Biochemist: A lysine, with its long hydrocarbon stem and charged tip, sits on a strand in the patch of dynein light chain roadblock that this antibody Fv faces.

The target is: MVGEAAAVLPGSAEVEETLKRIQSQKGVQGIIVVNSEGIPIKSTMDNSTTIQYAGLMHSFIMKARSTVRDIDPQNDLTFLRIRSKKNEIMVAPDKDYFLIVIQNPTE

The starting design is: VH: QVQLVQSGAEVKKPGASVKVSCKASGYSFTDYDIHWVRQAPGQGLEWMGYIFPKFDWIKYNEKFKGKATMTSDTSASTAYMELSSLRSDDTAVYYCARDLDVGHAMDYWGQGTTVTVSS VL: DIVMTQSPSTLSASVGDRVTITCKASQSVSNLLAWYQQKPGKAPKLLISDATTLQSGVPSRFSGSGSGTEFTLTISSLQPDDFATYFCQQYDKAPFTFGQGTKLEIK

Predicted starting complex, target first:
């Protein structure tokens, strides 16, 4: 899901349709596209929610990325999943962007 | 010296189409959203949608889906809005305006383009 | 759609007066609210962003306050240049709706 979404990220008029397709998948609450500096550039969610998730997740992703590289300098973060009581947040880094997907937790 | 310069006034008959241009200068065109806002005579402001030129991402106000088509030409730093099947109640001033990204207000506006639809 | 309701619709005041215009949202818009000034025949001009942030070049007699559902634009000492129509706009959830406007007239 998240890996497929990352593969279709930006540079076409089809991005809006791709985000709608992923959003329509069962259990997806929202999708946010964030640049390398943590600034949200596209979202299926309200702007206030988007800004909150983008800022908090960018800080966390940067730390996760540095942790992976500190353990093995030839490695790099490809995927991060955070599962909580009310949702699951998945992040896929793509070259210049991060894709953040908020979805229902597995039961 | 951010500037948005819009095309000139248009007088159209019902059923026709009109394409309004918005040429940007003084900033990186592809890094900012371009919004379109209309103002009917003596009325308030109505948000129509935006385009993000870098990726051609478009969000329409549902009210204007099928009426408005937003495009951009990044090589010309120009955004366009086409109105189809014009009716007399499409008579308004149409503004373009830019904003930076998600959660930002529209900081620079074009001078407006008056579209008059009369038989 | 989030309905933005301004009050009053028309306000008569004298130079030097303290003027207050309110804007009420039908649901929370966080702090994602702007105030614009529009003079006849001119495009709107951004005065305040994010409810309280004064834009560069805007006189300090303008201030904004509020969050959530209720917002206020204040002009501390009215000047002749301030007679115009004022609009609020929410940009939390599309469509990014405007208030109906407040016309500020010379008494």
């Amino acid at each position: 899901m998240v890996g497929e979404a990352a593969a279709v990220l930006p540079g076409s008029a089809e991005v809006e349709e791709t985000l709608k397709r992923i959003q329509s998948q069962k259990g997806v609450q929202g999708i946010i596209v964030v640049n390398s500096e943590g600034i949200p550039i596209k979202s299926t969610m309200d702007n206030s929610t988007t800004i909150q998730y983008a800022g908090l997740m960018h800080s966390f992703i940067m730390k996760a990325r540095s942790t992976v590289r500190d353990i093995d300098p030839q490695n790099d973060l490809t995927f991060l999943r955070i599962r909580s009581k009310k949702n699951e947040i998945m992040v896929a880094p793509d070259k210049d962007y991060f894709l953040i997907v908020i979805q229902n937790p597995t039961e | 010296q951010v500037q948005l310069v819009q095309s000139g006034a248009e007088v159209k008959k019902p059923g026709a189409s009109v394409k309004v241009s918005c040429k940007a200068s003084g900033y990186s065109f592809t890094d900012y959203d371009i919004h379109w806002v209309r103002q009917a005579p003596g009325q308030g402001l109505e948000w129509m949608g935006y385009i993000f030129p870098k990726f051609d991402w478009i969000k329409y106000n549902e009210k204007f889906k099928g009426k408005a088509t937003m495009t951009s030409d990044t090589s010309a730093s120009t955004a366009y809005m086409e109105l189809s099947s014009l009716r007399s109640d499409d008579t308004a001033v149409y503004y373009c305006a830019r904003d930076l990204d998600v959660g930002h207000a529209m900081d620079y506006w074009g001078q407006g383009t008056t579209v008059t639809v009369s038989s | 759609d989030i309905v933005m309701t301004q009050s009053p619709s028309t306000l008569s005041a004298s130079v030097g007066d303290r003027v207050t215009i309110t804007c009420k949202a039908s649901q929370s818009v966080s702090n994602l609210l702007a105030w614009y000034q529009q003079k006849p025949g001119k495009a709107p001009k951004l005065l305040i962003s994010d409810a309280t942030t004064l834009q560069s070049g805007v006189p300090s007699r303008f201030s904004g306050s509020g969050s959530g559902t209720e917002f206020t634009l204040t002009i501390s000492s009215l000047q002749p240049d301030d007679f115009a129509t004022y609009f609020c706009q929410q940009y939390d959830k599309a469509p990014f709706t405007f208030g109906q406007g407040t016309k500020l007239e010379i008494k």

Numbering is sequential along each chain. What holds the two together?

Structural biologist: Every structure here is predicted, and every change in binding is a model's assessment of those structures, with nothing measured. Initially, VH Trp57 lies against target Val15, Ile41 and that lysine, Lys42, while VH Val102 meets target Pro40, Asn47 and Thr50. VL covers target Asp46, Asn47, Ser48 and Ile51. Each round alters the template, the best design so far.

Biochemist: What does VH phenylalanine 55 to tryptophan, in CDR-H2, do?

Structural biologist: Predicted affinity rises, and this becomes the template. Phenylalanine touches only target Pro10 and Gly11; tryptophan adds Val15, Val33, Ile41 and Lys42, its larger ring plausibly covering more nonpolar surface. VH Trp57 trades target Val15 and Ile41 for Leu19. Target Lys42 also gains contact with VH Phe52 and a salt bridge to VH Asp33.

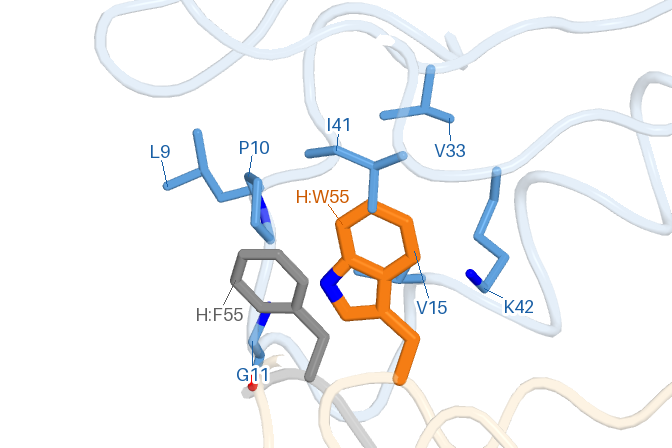
VH phenylalanine 55 (gray) to tryptophan (orange), with target residues in blue, including Pro10, Val15, Val33, Ile41 and Lys42. Only one of the repeated predictions is pictured each time, with dashes for its possible hydrogen bonds; the description keeps to bonds found in a majority of the models.

Biochemist: And next door, VH aspartate 56 to asparagine?

Structural biologist: It is computed to be favorable and is carried forward. Either side chain only grazes target Glu16, so contacts alone don't explain it. Removing a negative charge near that glutamate may ease repulsion.

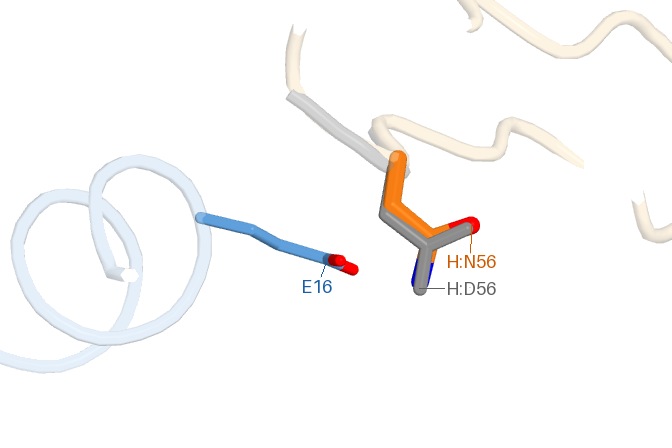
VH aspartate 56 to asparagine, with target Glu16.

Biochemist: What about VL leucine 32 to proline, in CDR-L1?

Structural biologist: Predicted affinity falls sharply, so leucine stays. It rests against target Asn47, Ser48 and Ile51 on a helix. Proline may distort the binder's loop, but the variant cannot be placed reliably, leaving its contacts unknown.

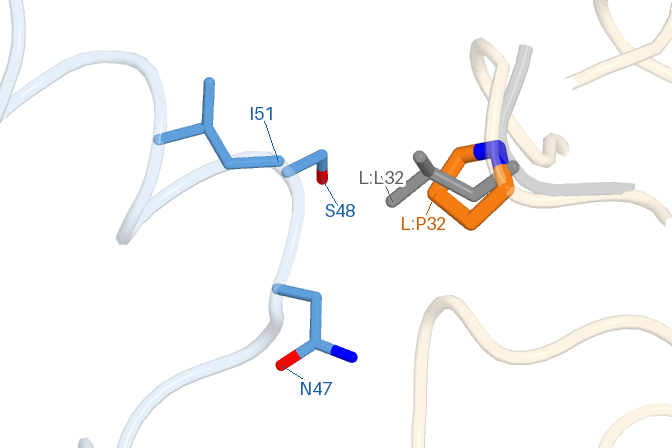
VL leucine 32 to proline, overlaid on the template's pose, with target Asn47, Ser48 and Ile51.

Biochemist: Back in CDR-H2, how does VH phenylalanine 52 to glutamate fare?

Structural biologist: It is predicted to weaken binding greatly and is dropped. The ring lies against target Ile41 and Lys42, whereas glutamate finds no lasting partner, even with a lysine nearby. The VH Asp33 salt bridge goes too. Apparently opposite charge cannot replace the ring's packing.

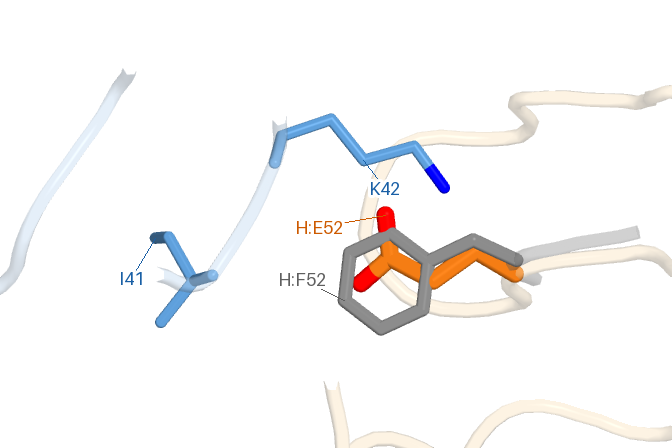
VH phenylalanine 52 to glutamate, with target Ile41 and Lys42.

Biochemist: And VH aspartate 33 to glutamine, in CDR-H1?

Structural biologist: That is computed to be strongly unfavorable; the template stands. Neutral glutamine gives up the salt bridge to target Lys42 and makes no consistent contact. VH Phe52 and Trp55 also lose that lysine, suggesting the charge pair holds it against the rings.

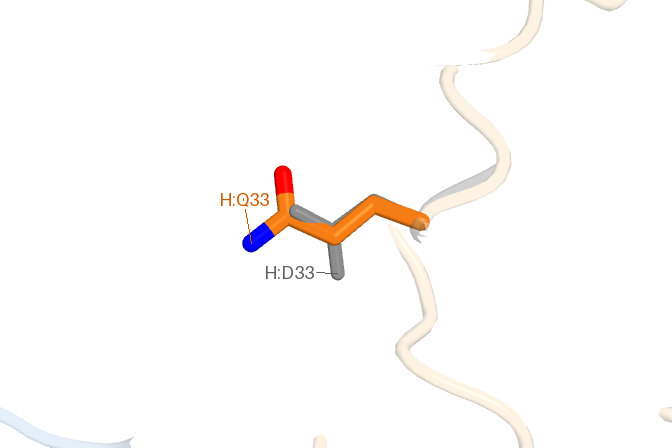
VH aspartate 33 to glutamine, with the old binder overlaid on the new pose and no target residue near enough to draw.

Biochemist: What happens with VL leucine 32 to valine?

Structural biologist: Predicted affinity falls steeply, and leucine is retained. Valine keeps target Ser48 but loses Asn47 and Ile51, probably because it is too short. A new salt bridge between VL Lys93 and target Asp46 does not compensate.

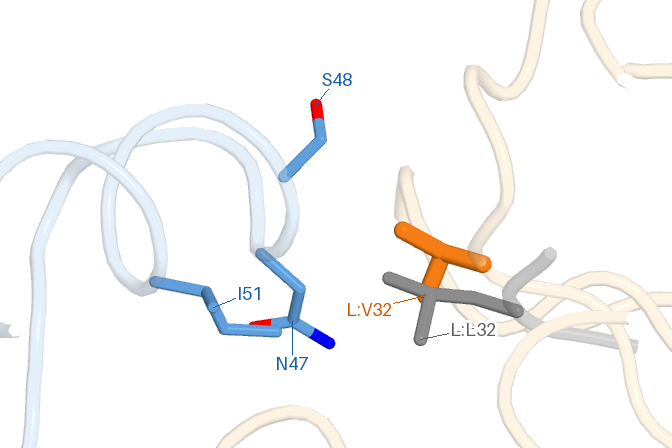
VL leucine 32 to valine, with target Asn47, Ser48 and Ile51.

Biochemist: How about VL aspartate 92 to leucine, in CDR-L3?

Structural biologist: The mutation is predicted to weaken binding severely and is set aside. Although aspartate sits near the like charge of target Asp46, it hydrogen-bonds to the backbone of target Asn47 and Ser48 and to the serine's side chain. Leucine's side chain cannot form such bonds, a likely cause, though the variant's pose is uncertain.

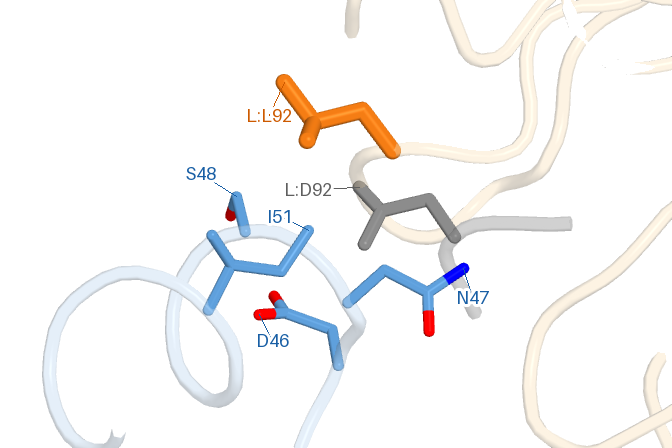
VL aspartate 92 to leucine, with target Asp46, Asn47, Ser48 and Ile51.

Biochemist: In CDR-H3, what comes of VH glycine 103 to serine?

Structural biologist: Predicted affinity falls, so glycine remains. It brushes target Asn47 and Ile51, while serine holds no stable contact, and neighboring VH Val102 loses target Lys42 and Thr50. The loop may need glycine's small size or backbone freedom.

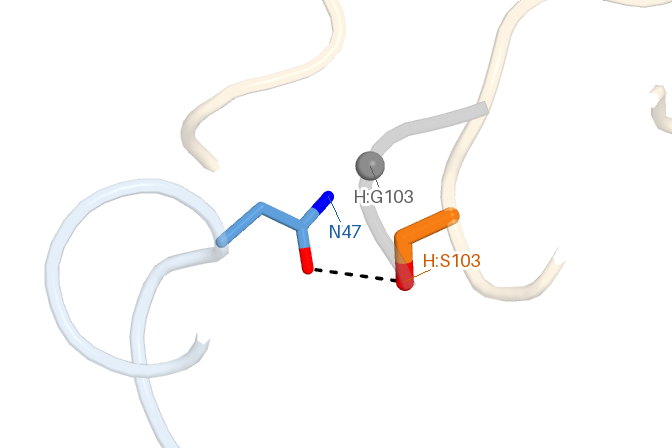
VH glycine 103 to serine, with the old binder overlaid on the new pose, beside target Asn47.

Biochemist: And VH tryptophan 55 to arginine?

Structural biologist: This round is computed to be highly unfavorable, and tryptophan stays. In the current template it nestles among target Val15, Val33, Ile41, Lys42 and Tyr97. A positive charge probably suits that largely nonpolar, lysine-edged patch poorly, but no trustworthy pose emerges to show it.

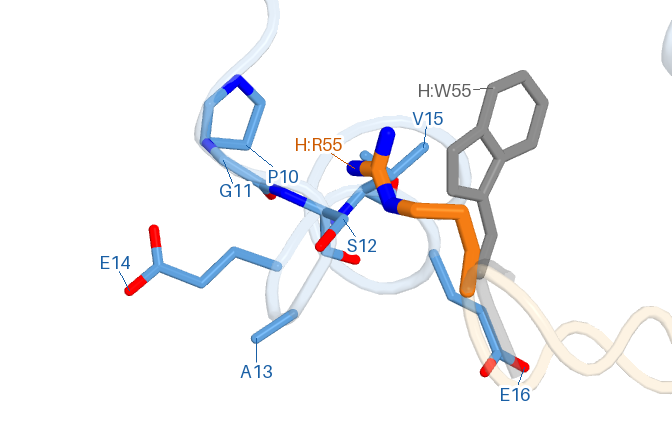
VH tryptophan 55 to arginine, overlaid on the template's pose, with target residues Pro10 through Glu16.

Biochemist: What does VH phenylalanine 52 to valine give?

Structural biologist: A large fall in predicted affinity, so it is discarded. Valine fails to maintain the contacts with target Ile41 and Lys42. The VH Asp33 salt bridge breaks, and VH Trp55 loses target Val15 and Val33. Being hydrophobic seems insufficient here.

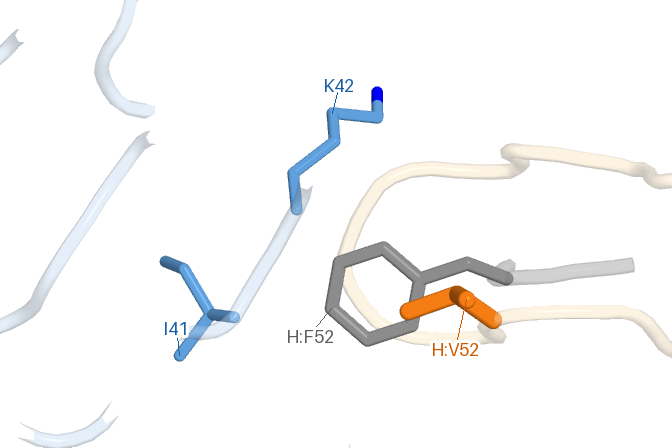
VH phenylalanine 52 to valine, with target Ile41 and Lys42.

Biochemist: Further along CDR-H2, VH tryptophan 57 to leucine?

Structural biologist: It is predicted to weaken binding and is not kept. Tryptophan spans target Leu19, Lys42, Ser43 and Thr44. Leucine retains the first two and adds target Glu16, but loses the others, so the broad ring's coverage of the strand may matter.

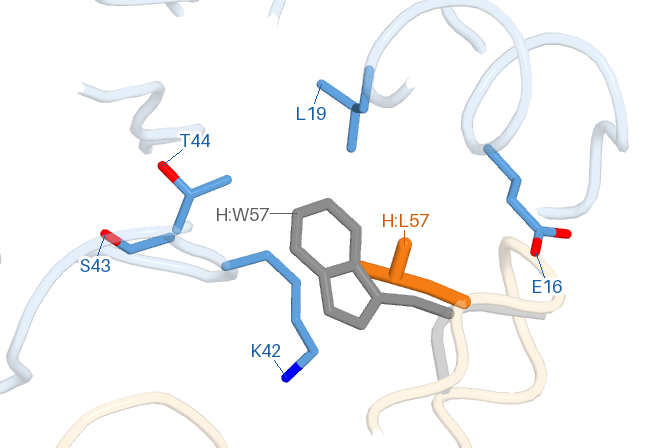
VH tryptophan 57 to leucine, with target Glu16, Leu19, Lys42, Ser43 and Thr44.

Biochemist: How does VH phenylalanine 52 to proline compare with the template?

Structural biologist: Predicted affinity falls far below it, so phenylalanine stays. Proline loses target Ile41 and only skims Lys42, whose salt bridge to VH Asp33 disappears again. Its small ring presumably lacks the reach.

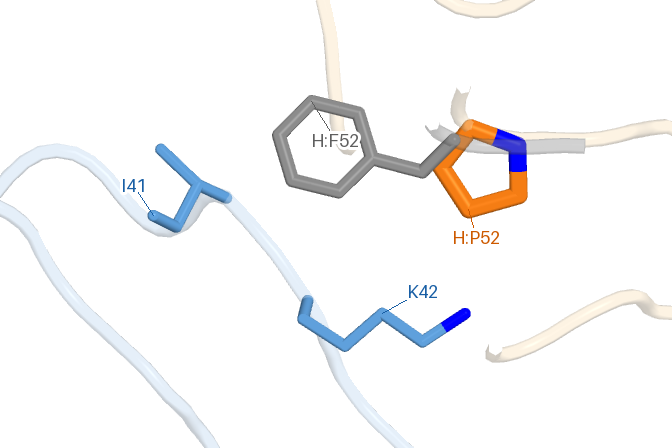
VH phenylalanine 52 to proline, with target Ile41 and Lys42.

Biochemist: And VH aspartate 101 to leucine, in CDR-H3?

Structural biologist: This mutation is predicted to strengthen binding and joins the template. Aspartate hardly engages target Pro40, Ile41 and Lys42, whereas leucine settles against Ile41. A nonpolar partner likely suits that isoleucine better than a carboxylate, which is costly to take out of water. Meanwhile, VH Trp57 exchanges target Thr44 for Glu16.

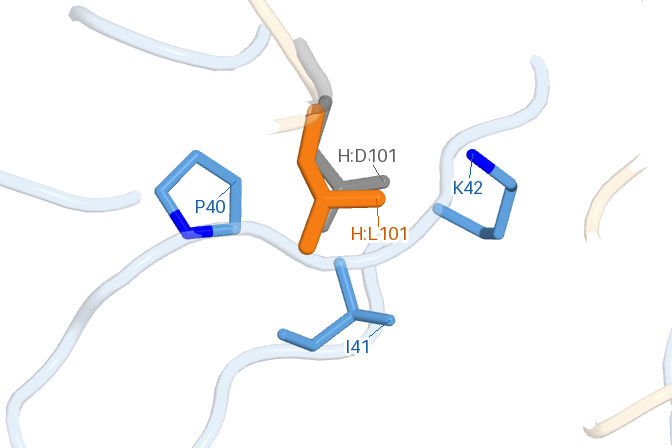
VH aspartate 101 to leucine, with target Pro40, Ile41 and Lys42.

Biochemist: On that template, what about VH tryptophan 55 to phenylalanine?

Structural biologist: The reversal is computed to be unfavorable, so tryptophan remains. Phenylalanine keeps target Val15, Val33, Lys42 and Tyr97 but gives up Ser12 and Ile41, consistent with the larger ring filling this patch more completely.

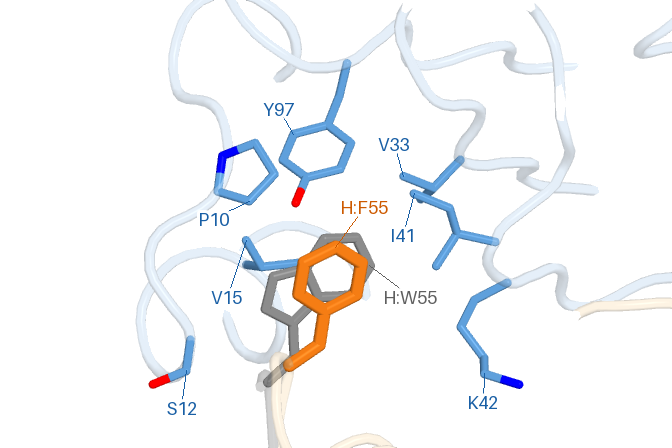
VH tryptophan 55 to phenylalanine, with target residues including Ser12, Val15, Val33, Ile41, Lys42 and Tyr97.

Biochemist: And VH phenylalanine 52 to methionine?

Structural biologist: Predicted affinity falls heavily, leaving the template unchanged. Methionine reaches target Lys42 but misses Ile41, and the lysine loses both its VH Asp33 salt bridge and its contact with VH Tyr50. A flexible chain may support it less well than a flat ring.

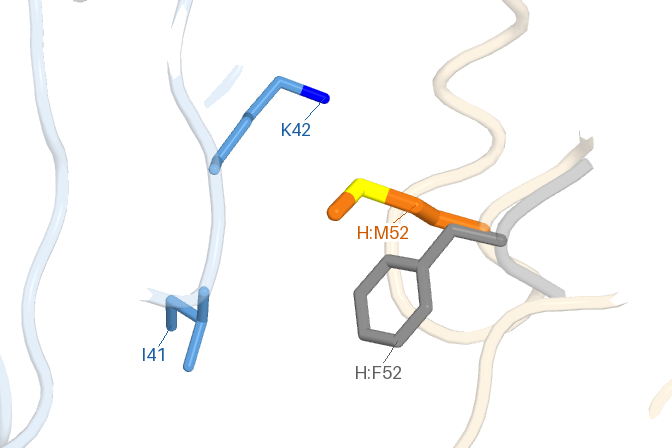
VH phenylalanine 52 to methionine, with target Ile41 and Lys42.

Biochemist: Which design ranks highest overall?

Structural biologist: The one combining VH Trp55, Asn56 and Leu101, whose predicted affinity is far above that of the start.

Its sequence is: VH: QVQLVQSGAEVKKPGASVKVSCKASGYSFTDYDIHWVRQAPGQGLEWMGYIFPKWNWIKYNEKFKGKATMTSDTSASTAYMELSSLRSDDTAVYYCARDLLVGHAMDYWGQGTTVTVSS VL: DIVMTQSPSTLSASVGDRVTITCKASQSVSNLLAWYQQKPGKAPKLLISDATTLQSGVPSRFSGSGSGTEFTLTISSLQPDDFATYFCQQYDKAPFTFGQGTKLEIK

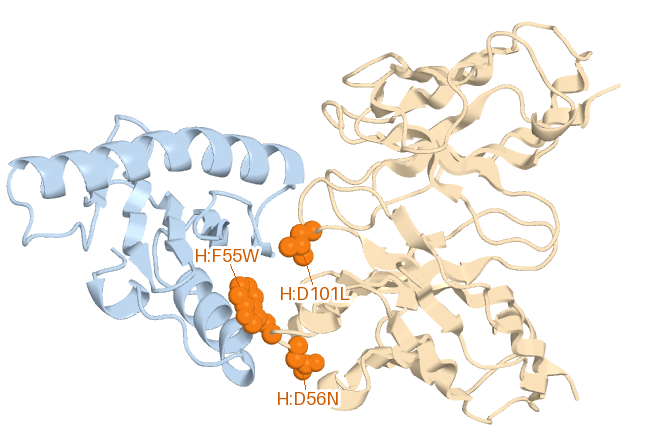
The whole final complex, with the target pale blue, the binder pale orange and side chains that differ from the start as orange spheres.

Biochemist: So what does this target want from a binder?

Structural biologist: The predictions favor surrounding target Ile41 and Lys42 with nonpolar side chains while pairing the lysine's charge with VH Asp33. That means phenylalanine at VH 52, where every replacement tried also loses the salt bridge, tryptophans at VH 55 and 57, and leucine at VH 101. Around target Asn47 and Ser48, they favor the reach of VL Leu32, the hydrogen bonds of VL Asp92 and glycine at VH 103. Near target Glu16, they prefer neutral asparagine to aspartate at VH 56. They argue against shrinking or charging those aromatic positions, neutralizing VH Asp33, and putting proline at VH 52 or VL 32.